Side chains and strand pairing in a minibinder for a DUF2750 protein

An exposed strand offers a binder backbone hydrogen bonds, but water offers them too, so pairing with it also means suiting the side chains around it. On this DUF2750 domain-containing protein from Oceanospirillales, those were a mixture of acidic, basic and hydrophobic groups. All structures and binding effects described here were computed, not measured.

Target sequence: MCNPLISIALSHFQHGRLFAAVDQFRRRFSMQYEPLASETAMLASAGDLQRLDYFLLRAFETEEIWTLKQGNQWFSREVILPGHDPVIAMPLWPYRKMALDAALDVWDDCRPEATSLEYFMEELVPSFIVSGIQLDVMPREDRPGCLITAEKLNSILEGIMDAGEYRLDG

Starting 70-residue minibinder: RNSIILDVETFDDGDRIVIRIRRRLGDAILIDIRVRYRDDDGRIKRRLTRIRIDENGVTIIRPVRFINLP

This is the structural model for those sequences.
């Protein structure tokens, strides 16, 4: 049996003003959201797919993606795994605090910067596909998190949108 | 065994300072190479190269030029 609140929320999805207002409100709260201690503990031992799943869950809840900038330029790194060709990857986190901790520790000439999930999906990911830039989702201190191509991430995002769990006005 | 070794080098190609930090984490060796230099505009720049050596081989993560995106 479907949750009545979910049914009501879905019925209002077609009214872009309501969705936009809710979306704006959620974005304000996500700028101050920090992970719970239980989430931090889980992430300490999380494998690549768990890191990706966590990132996607939180990104769709907040509709924000956090990364790093220096000046007006986006930060990226070359990642060379054993037995693989080098790739250029942009790091991603679901929360400002995670990006800030990374910037303060080892990348202190960078600052956290957010973009909306909509802009990420519609503008950045297509640009990454064309340029061959990959995504390093939830990087570890000593190695990447879930390193994923933009093409594959796009396919996953489209699958989530097609399943009807989430809708972005476009 | 975890250990930290700090090396500091100054290159003769300007005000470049290279700081190497080598650590052991279990069976892995981490090498952090930090370069601090002054660019042509007089700004201080910092770049970190991180190298992990373990049973699977060598993983290298290093900065590239920042990218302009839409």
């Amino acid at each position: 049996m479907c949750n009545p609140l979910i049914s009501i929320a879905l019925s209002h999805f077609q009214h872009g003003r309501l969705f936009a207002a809710v979306d704006q409100f959620r974005r304000r709260f996500s700028m101050q959201y920090e992970p719970l201690a239980s989430e931090t503990a889980m992430l300490a031992s999380a494998g690549d797919l768990q890191r990706l799943d966590y990132f996607l869950l939180r990104a769709f809840e907040t509709e924000e993606i956090w990364t790093l900038k220096q000046g007006n330029q986006w930060f990226s790194r070359e990642v060379i795994l054993p037995g693989h060709d080098p790739v250029i990857a942009m790091p991603l986190w679901p929360y400002r605090k995670m990006a800030l901790d990374a910037a303060l520790d080892v990348w202190d000439d960078c600052r956290p910067e957010a973009t909306s999930l909509e802009y990420f999906m519609e503008e950045l990911v297509p640009s990454f596909i064309v340029s061959g830039i990959q995504l390093d989702v939830m990087p570890r201190e000593d190695r990447p998190g879930c390193l994923i191509t933009a093409e594959k991430l796009n396919s996953i995002l489209e699958g989530i949108m097609d399943a009807g769990e989430y809708r972005l006005d476009g | 065994r975890n250990s930290i070794i700090l090396d500091v080098e100054t290159f003769d190609d300007g005000d470049r300072i290279v700081i190497r930090i080598r650590r052991r984490l279990g069976d892995a060796i981490l090498i952090d190479i930090r370069v601090r230099y002054r660019d042509d505009d007089g700004r201080i720049k910092r770049r970190l190269t991180r190298i992990r050596i373990d049973e699977n081989g060598v993983t290298i993560i290093r900065p590239v030029r920042f990218i302009n995106l839409p």

Target residues are labelled as such, and all others are the binder's. At the start, the binder's fifth strand paired with target W74, E78 and I80. Arginines on its second and fourth strands met acidic target loops, and L69 in its tail lay against target W74, L124 and F128. Each variant was compared with the parent sequence, meaning the best design up to that point.

1. Here's the deal with R46→T, R52→N and I60→F: the variant was predicted to bind worse. On the fourth strand, the short, neutral replacements gave up salt bridges from position 46 to target D108 and from 52 to target D142. F60 kept isoleucine's backbone bond and packing with target I80. The lost charge pairs were a plausible cause, although R34 picked up target D108.

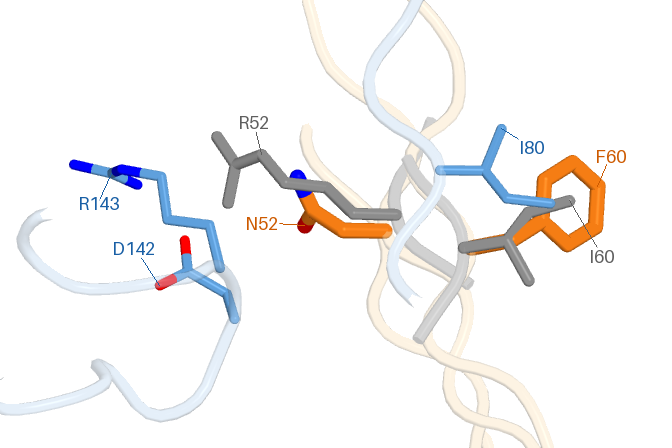
I60→F and R52→N beside target I80, D142 and R143, with old side chains gray, new ones orange and target residues blue. In every panel, a dashed line is a polar contact in that particular model; the discussion ignores those that don't recur across predictions.

2. Re: I60→H with I61→E, predicted binding was about the same, so the parent sequence stayed. H60 kept the contacts with target I80. E61 gave up packing against target V79 and R143 and formed a salt bridge with target R77, but sat near the like charge of target D136. R23 also lost its bridge to target E141. Gains and losses may have cancelled.

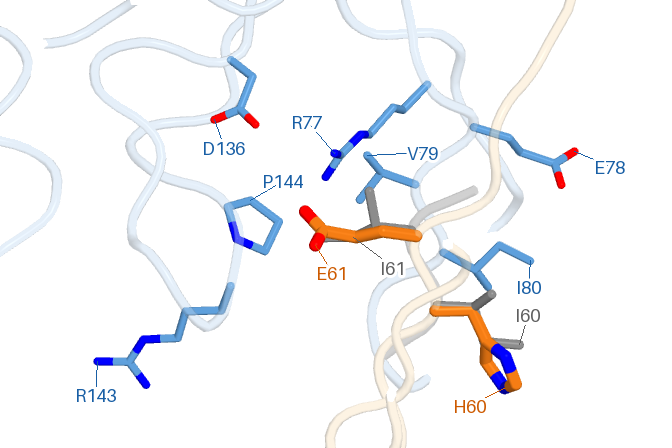
I61→E and I60→H with target R77, V79, I80, D136 and R143.

3. For R62→M with L69→E, modelled binding worsened greatly. No reliable complex emerged, so only the old contacts offered clues. Methionine could not reproduce the salt bridge from R62 to target E78, and glutamate would put a charge against the hydrophobic patch of target W74, L124 and F128. Either could have been costly.

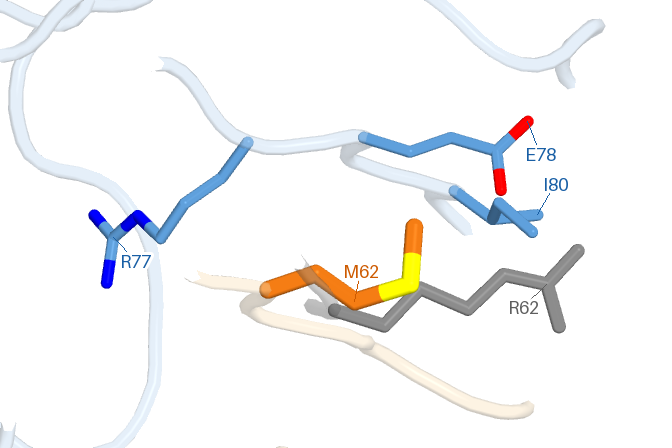
R62→M laid onto the earlier design's pose, near target R77, E78 and I80.

4. The computed call on R50→K with I61→K: far worse, with no dependable binding geometry. R50 had hydrogen-bonded to the backbone of target E141, which lysine's shorter reach might not allow. K61 would bring a positive charge to where isoleucine had lain against target R77 and R143, making repulsion another possibility.

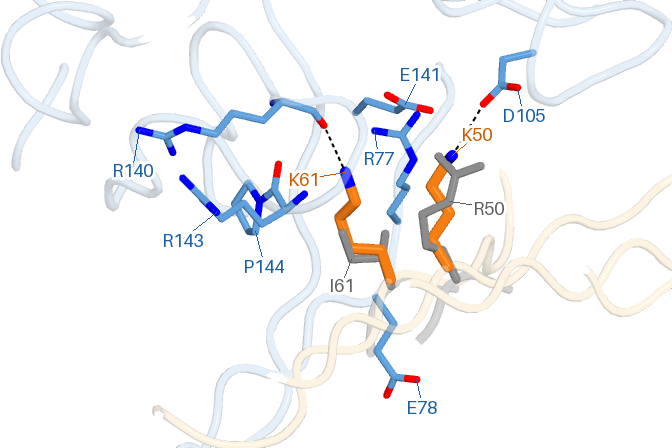
I61→K and R50→K with target R77, E141, R143 and P144.

5. L30→N, N56→Q and F66→Y greatly weakened predicted binding. L30, on the third strand, had rested against target D142, loop residue N56 had grazed target P82, and F66 had lain on target Q70, Q73 and F75. Two hydrophobic side chains became more polar, but the placement was too uncertain to show which replacement mattered.

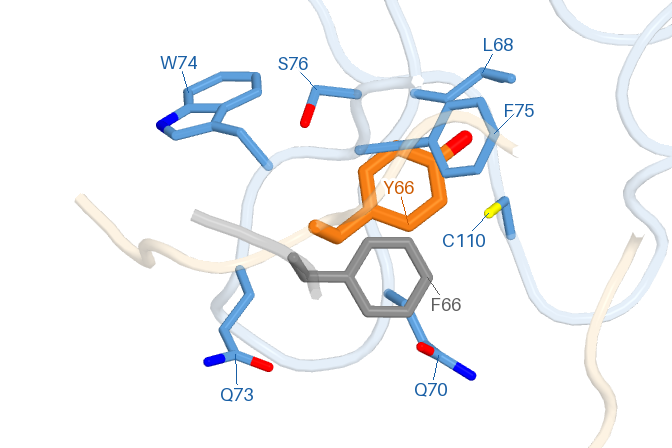
F66→Y laid onto the earlier design's pose, near target Q70, Q73 and F75.

6. The story with K45→R and R50→E: the variant was expected to bind far worse. It could not be placed with confidence. K45 had made no lasting target contact, so suspicion fell on position 50, where glutamate would remove a hydrogen-bond donor and bring a negative charge next to target E141.

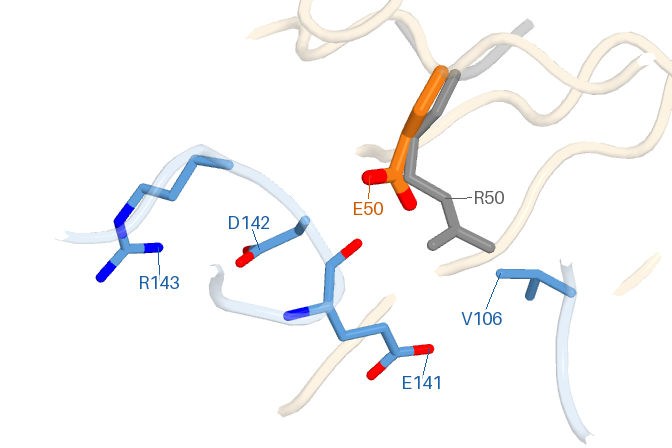
R50→E laid onto the earlier design's pose, near target E141, D142 and R143.

7. Re: P63→R, V64→G and L in place of isoleucine at 67 (I67→L), predicted binding was tighter, and this became the parent sequence. Proline had made no steady contact, whereas R63 hydrogen-bonded to target Q70, lay on target F75 and formed a salt bridge with target D109. G64 traded valine's packing for a backbone bond to target S76. L67 added contacts with target S76, M90 and F128. Removing proline and a branched neighbour may have let the strands pair more closely, though no replacement could be credited alone.

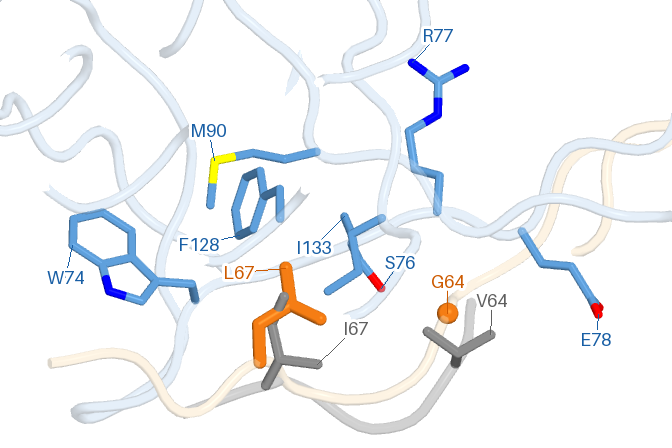
I67→L and V64→G with target W74, S76, M90, F128 and I133.

8. With L67→N, modelled binding held about level, and the parent sequence was kept. Asparagine still touched target I133 but lost the backbone bond to target W74 and the packing against target S76, M90 and F128. The contacts did not explain why this cost so little.

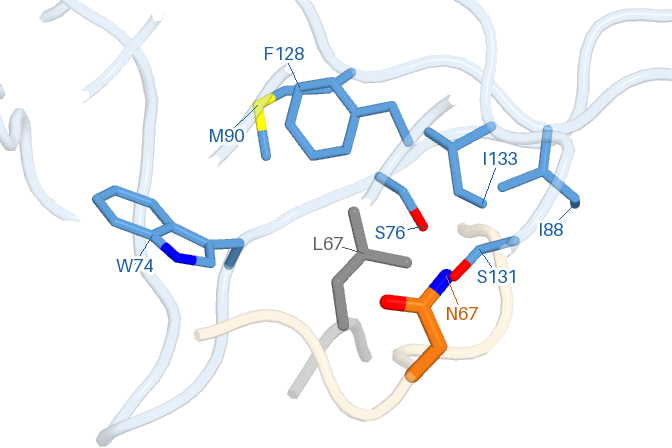
L67→N with target W74, S76, M90, F128 and I133.

9. The prediction for R24→F, I60→V and F66→W: far worse, with no trustworthy complex. Phenylalanine could not keep the salt bridge that second-strand R24 had made with target E141. Valine offered less surface to target I80, and tryptophan may have crowded target Q70 and Q73. These possibilities could not be separated.

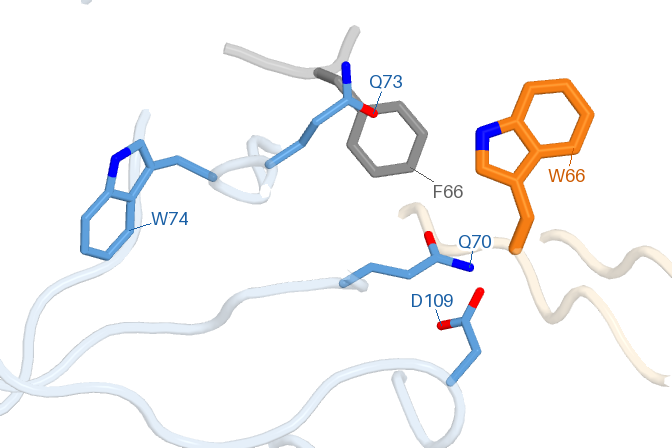
F66→W laid onto the earlier design's pose, near target Q70, Q73 and W74.

10. R65→L with F66→Y left predicted binding about unchanged, and neither was carried forward. L65 kept its hydrogen bond to target S76, which used the binder's backbone and needed no arginine. Y66 added a hydrogen bond to target Q70 and contact with target F75, perhaps offset by L67 losing touch with target M90 and F128.

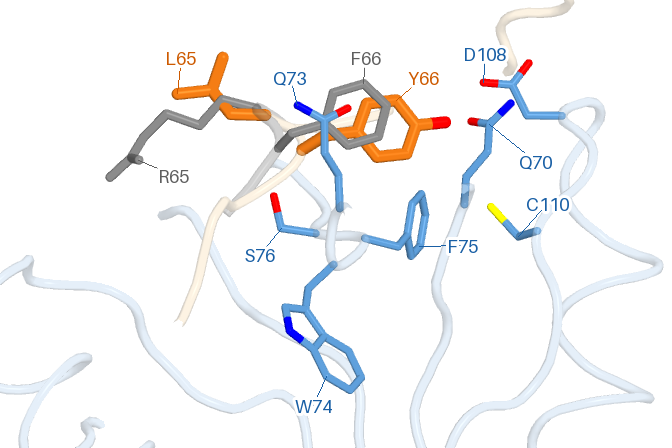
F66→Y and R65→L with target Q70, Q73, F75 and S76.

11. Here's the deal with R62→H and G64→I: computed binding was worse. Histidine, shorter and mostly neutral, kept the backbone pairing with target E78 but not the salt bridge. I64 touched that same glutamate but lost glycine's backbone bond to target S76, although R65 paired there instead. R63 also lost its bond to target Q70. Lost charge or added bulk could have been responsible.

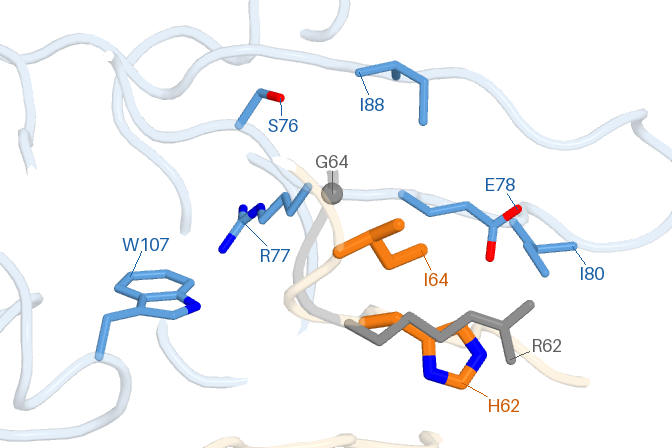
R62→H and G64→I with target S76, R77, E78 and I88.

12. Re: R46→K, the variant was predicted to bind more tightly and became the parent sequence. By this stage R46 only brushed target D108 and D109, whereas lysine made a salt bridge with target D108. The charge was the same, so the gain probably came from placing it better.

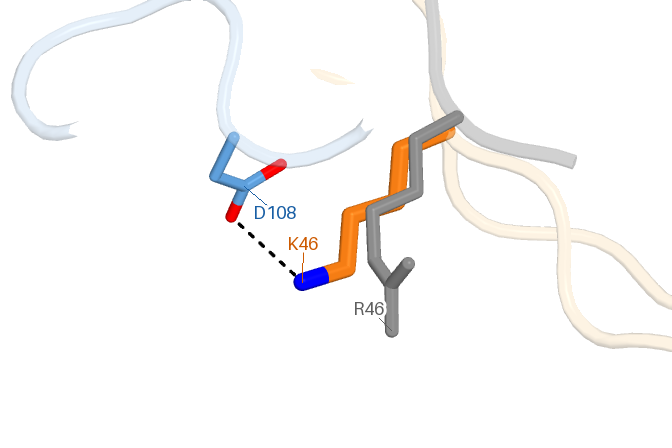
R46→K with target D108.

13. For N56→S with R62→H, expected binding worsened greatly. Serine, like asparagine, hardly reached target P82, while H62 again lacked the salt bridge to target E78. Target E141 switched partners from R23 to R22 and R24, and L25 left target D142. The recurring loss at 62 made it the likelier cause, without explaining the size of the drop.

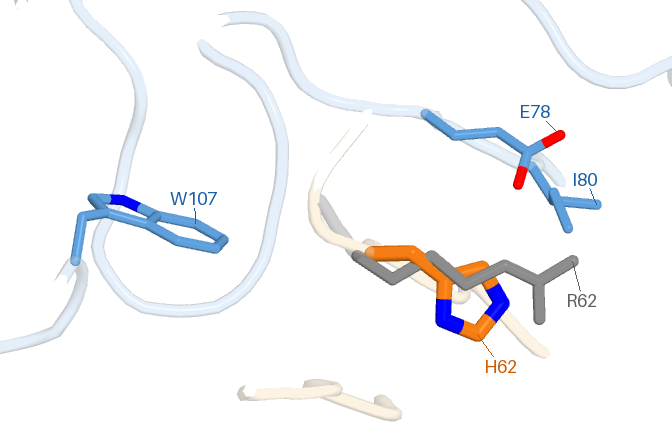
R62→H with target E78, I80 and W107.

14. The modelled call on L30→N with F66→Y: worse. N30 still touched target D142, and Y66 again hydrogen-bonded to target Q70. However, R23 and L25 lost their contacts with target E141 and D142, and P70 left target E123. Since tyrosine had been tolerated in variant 10, asparagine may have unsettled the binder's face against that acidic loop.

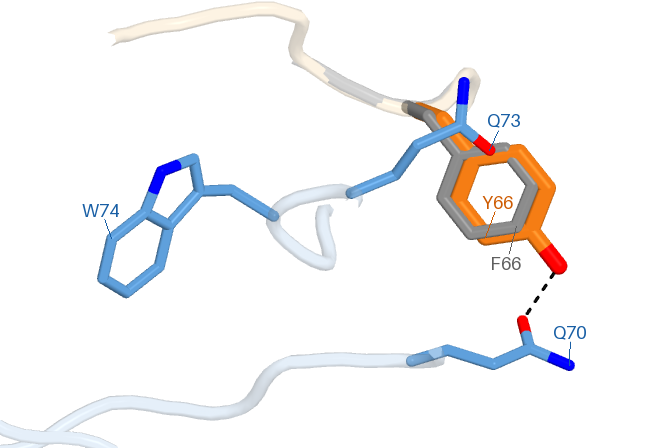
F66→Y with target Q70, Q73 and W74.

15. L67→I left computed binding about where it was, so leucine stayed. Isoleucine kept the backbone bond to target W74 and the packing against target S76, M90, F128 and I133. This reversal suggested that the gain in variant 7 had come mainly from positions 63 and 64.

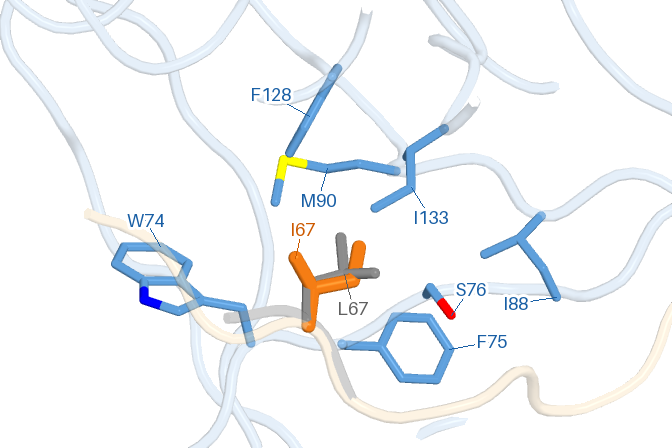
L67→I with target W74, S76, M90, F128 and I133.

16. The story with R52→Y, R63→Q and P70→M: predicted binding was worse. Y52 replaced an unfavourable like-charge approach to target R143 with a hydrogen bond, but lost the salt bridge to target D142. Q63 kept the bond to target Q70 while losing target F75, W107 and D109. In the tail, M70 gave up proline's contacts with target Y119, E123 and S127. Those losses apparently outweighed the gains.

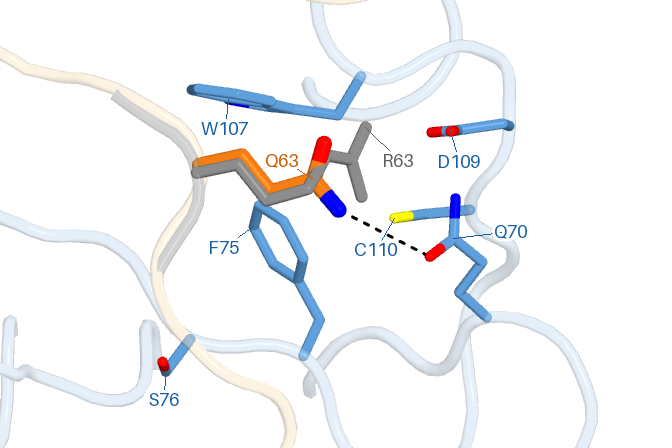
R63→Q with target Q70, F75, W107 and D109.

17. Re: N56→D with V58→P, modelled binding was tighter, and both entered the parent sequence. Before and after, position 56 only grazed target P82, and 58 only grazed target I80, L81 and P82. The contacts gave no explanation, though proline might have stiffened the start of the fifth strand.

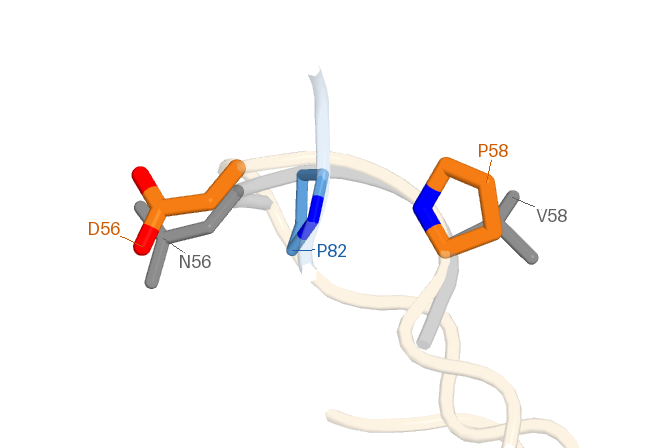
V58→P and N56→D with target P82.

18. With R47→Y and R62→M, predicted binding worsened greatly, and the binder found no convincing position. R47, on the fourth strand, had had no stable target contact, while methionine again removed the charge that paired with target E78. That pointed to position 62, although an effect of tyrosine on the binder's fold remained possible.

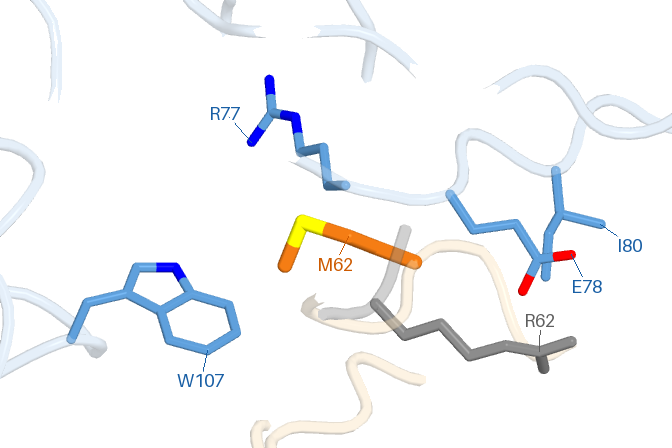
R62→M with target R77, E78, I80 and W107.

19. The computed call on R63→H with N68→Q: better, and both were kept. H63 dropped the hydrogen bond to target Q70, retained target F75 and added packing against target R77, V106 and W107. A compact ring may have suited this partly aromatic surface. Q68 went from no steady contact to brushing target N72 and Q73. K46 gained a salt bridge to target D109 and R65 paired with the backbone of target S76, while L67 left target M90.

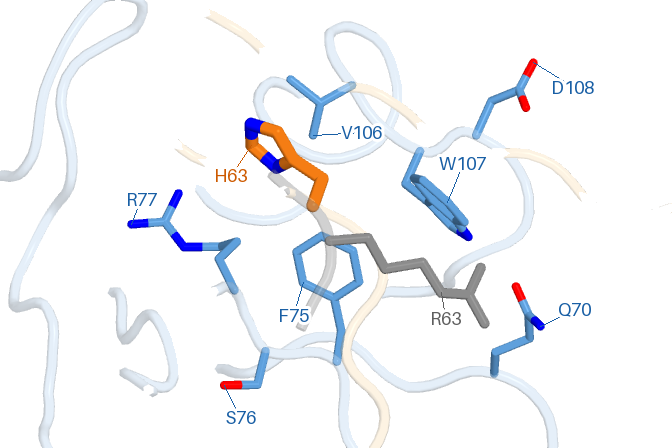
R63→H with target Q70, F75, R77, V106 and W107.

Variant 19 was the best overall, with a confidently modelled interface and far better predicted binding than the start. It carried R46→K, N56→D, V58→P, P63→H, V64→G, I67→L and N68→Q.

Final sequence: RNSIILDVETFDDGDRIVIRIRRRLGDAILIDIRVRYRDDDGRIKKRLTRIRIDEDGPTIIRHGRFLQLP

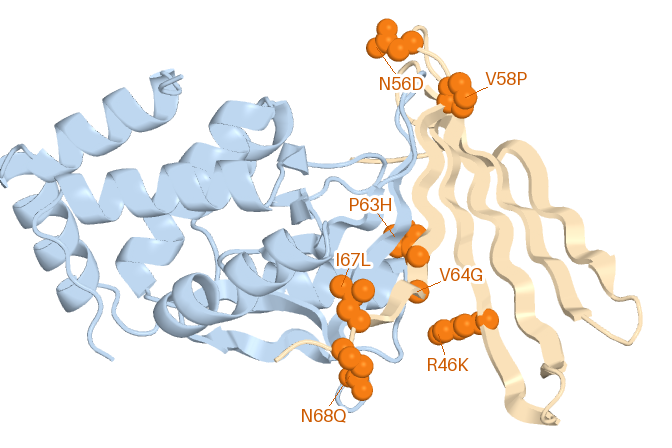
The whole final complex, with the target pale blue, the binder pale orange and side chains that differ from the start as orange spheres.

For this target, the predictions favored a strand pairing through binder positions 60, 62, 64, 65 and 67 with target I80, E78, S76 and W74. The best design had histidine at 63 against target F75 and W107, glycine at 64, phenylalanine at 66, and L69 on the patch of target W74, L124 and F128, followed by P70. Position 67 accepted leucine, isoleucine or asparagine, and 60, 61, 65 and 66 allowed some change within combinations.

They also favored well-placed positive charges: lysine at 46 for target D108 and D109, and arginines at 50 for target D105 and E141, at 52 for target D142 and at 62 for target E78. Every variant that replaced R50, R52 or R62 was predicted to bind worse, though each carried other replacements. With the same caveat, the predictions argued against asparagine at 30, lysine at 61, a bulky branched side chain at 64 and an acid at 69.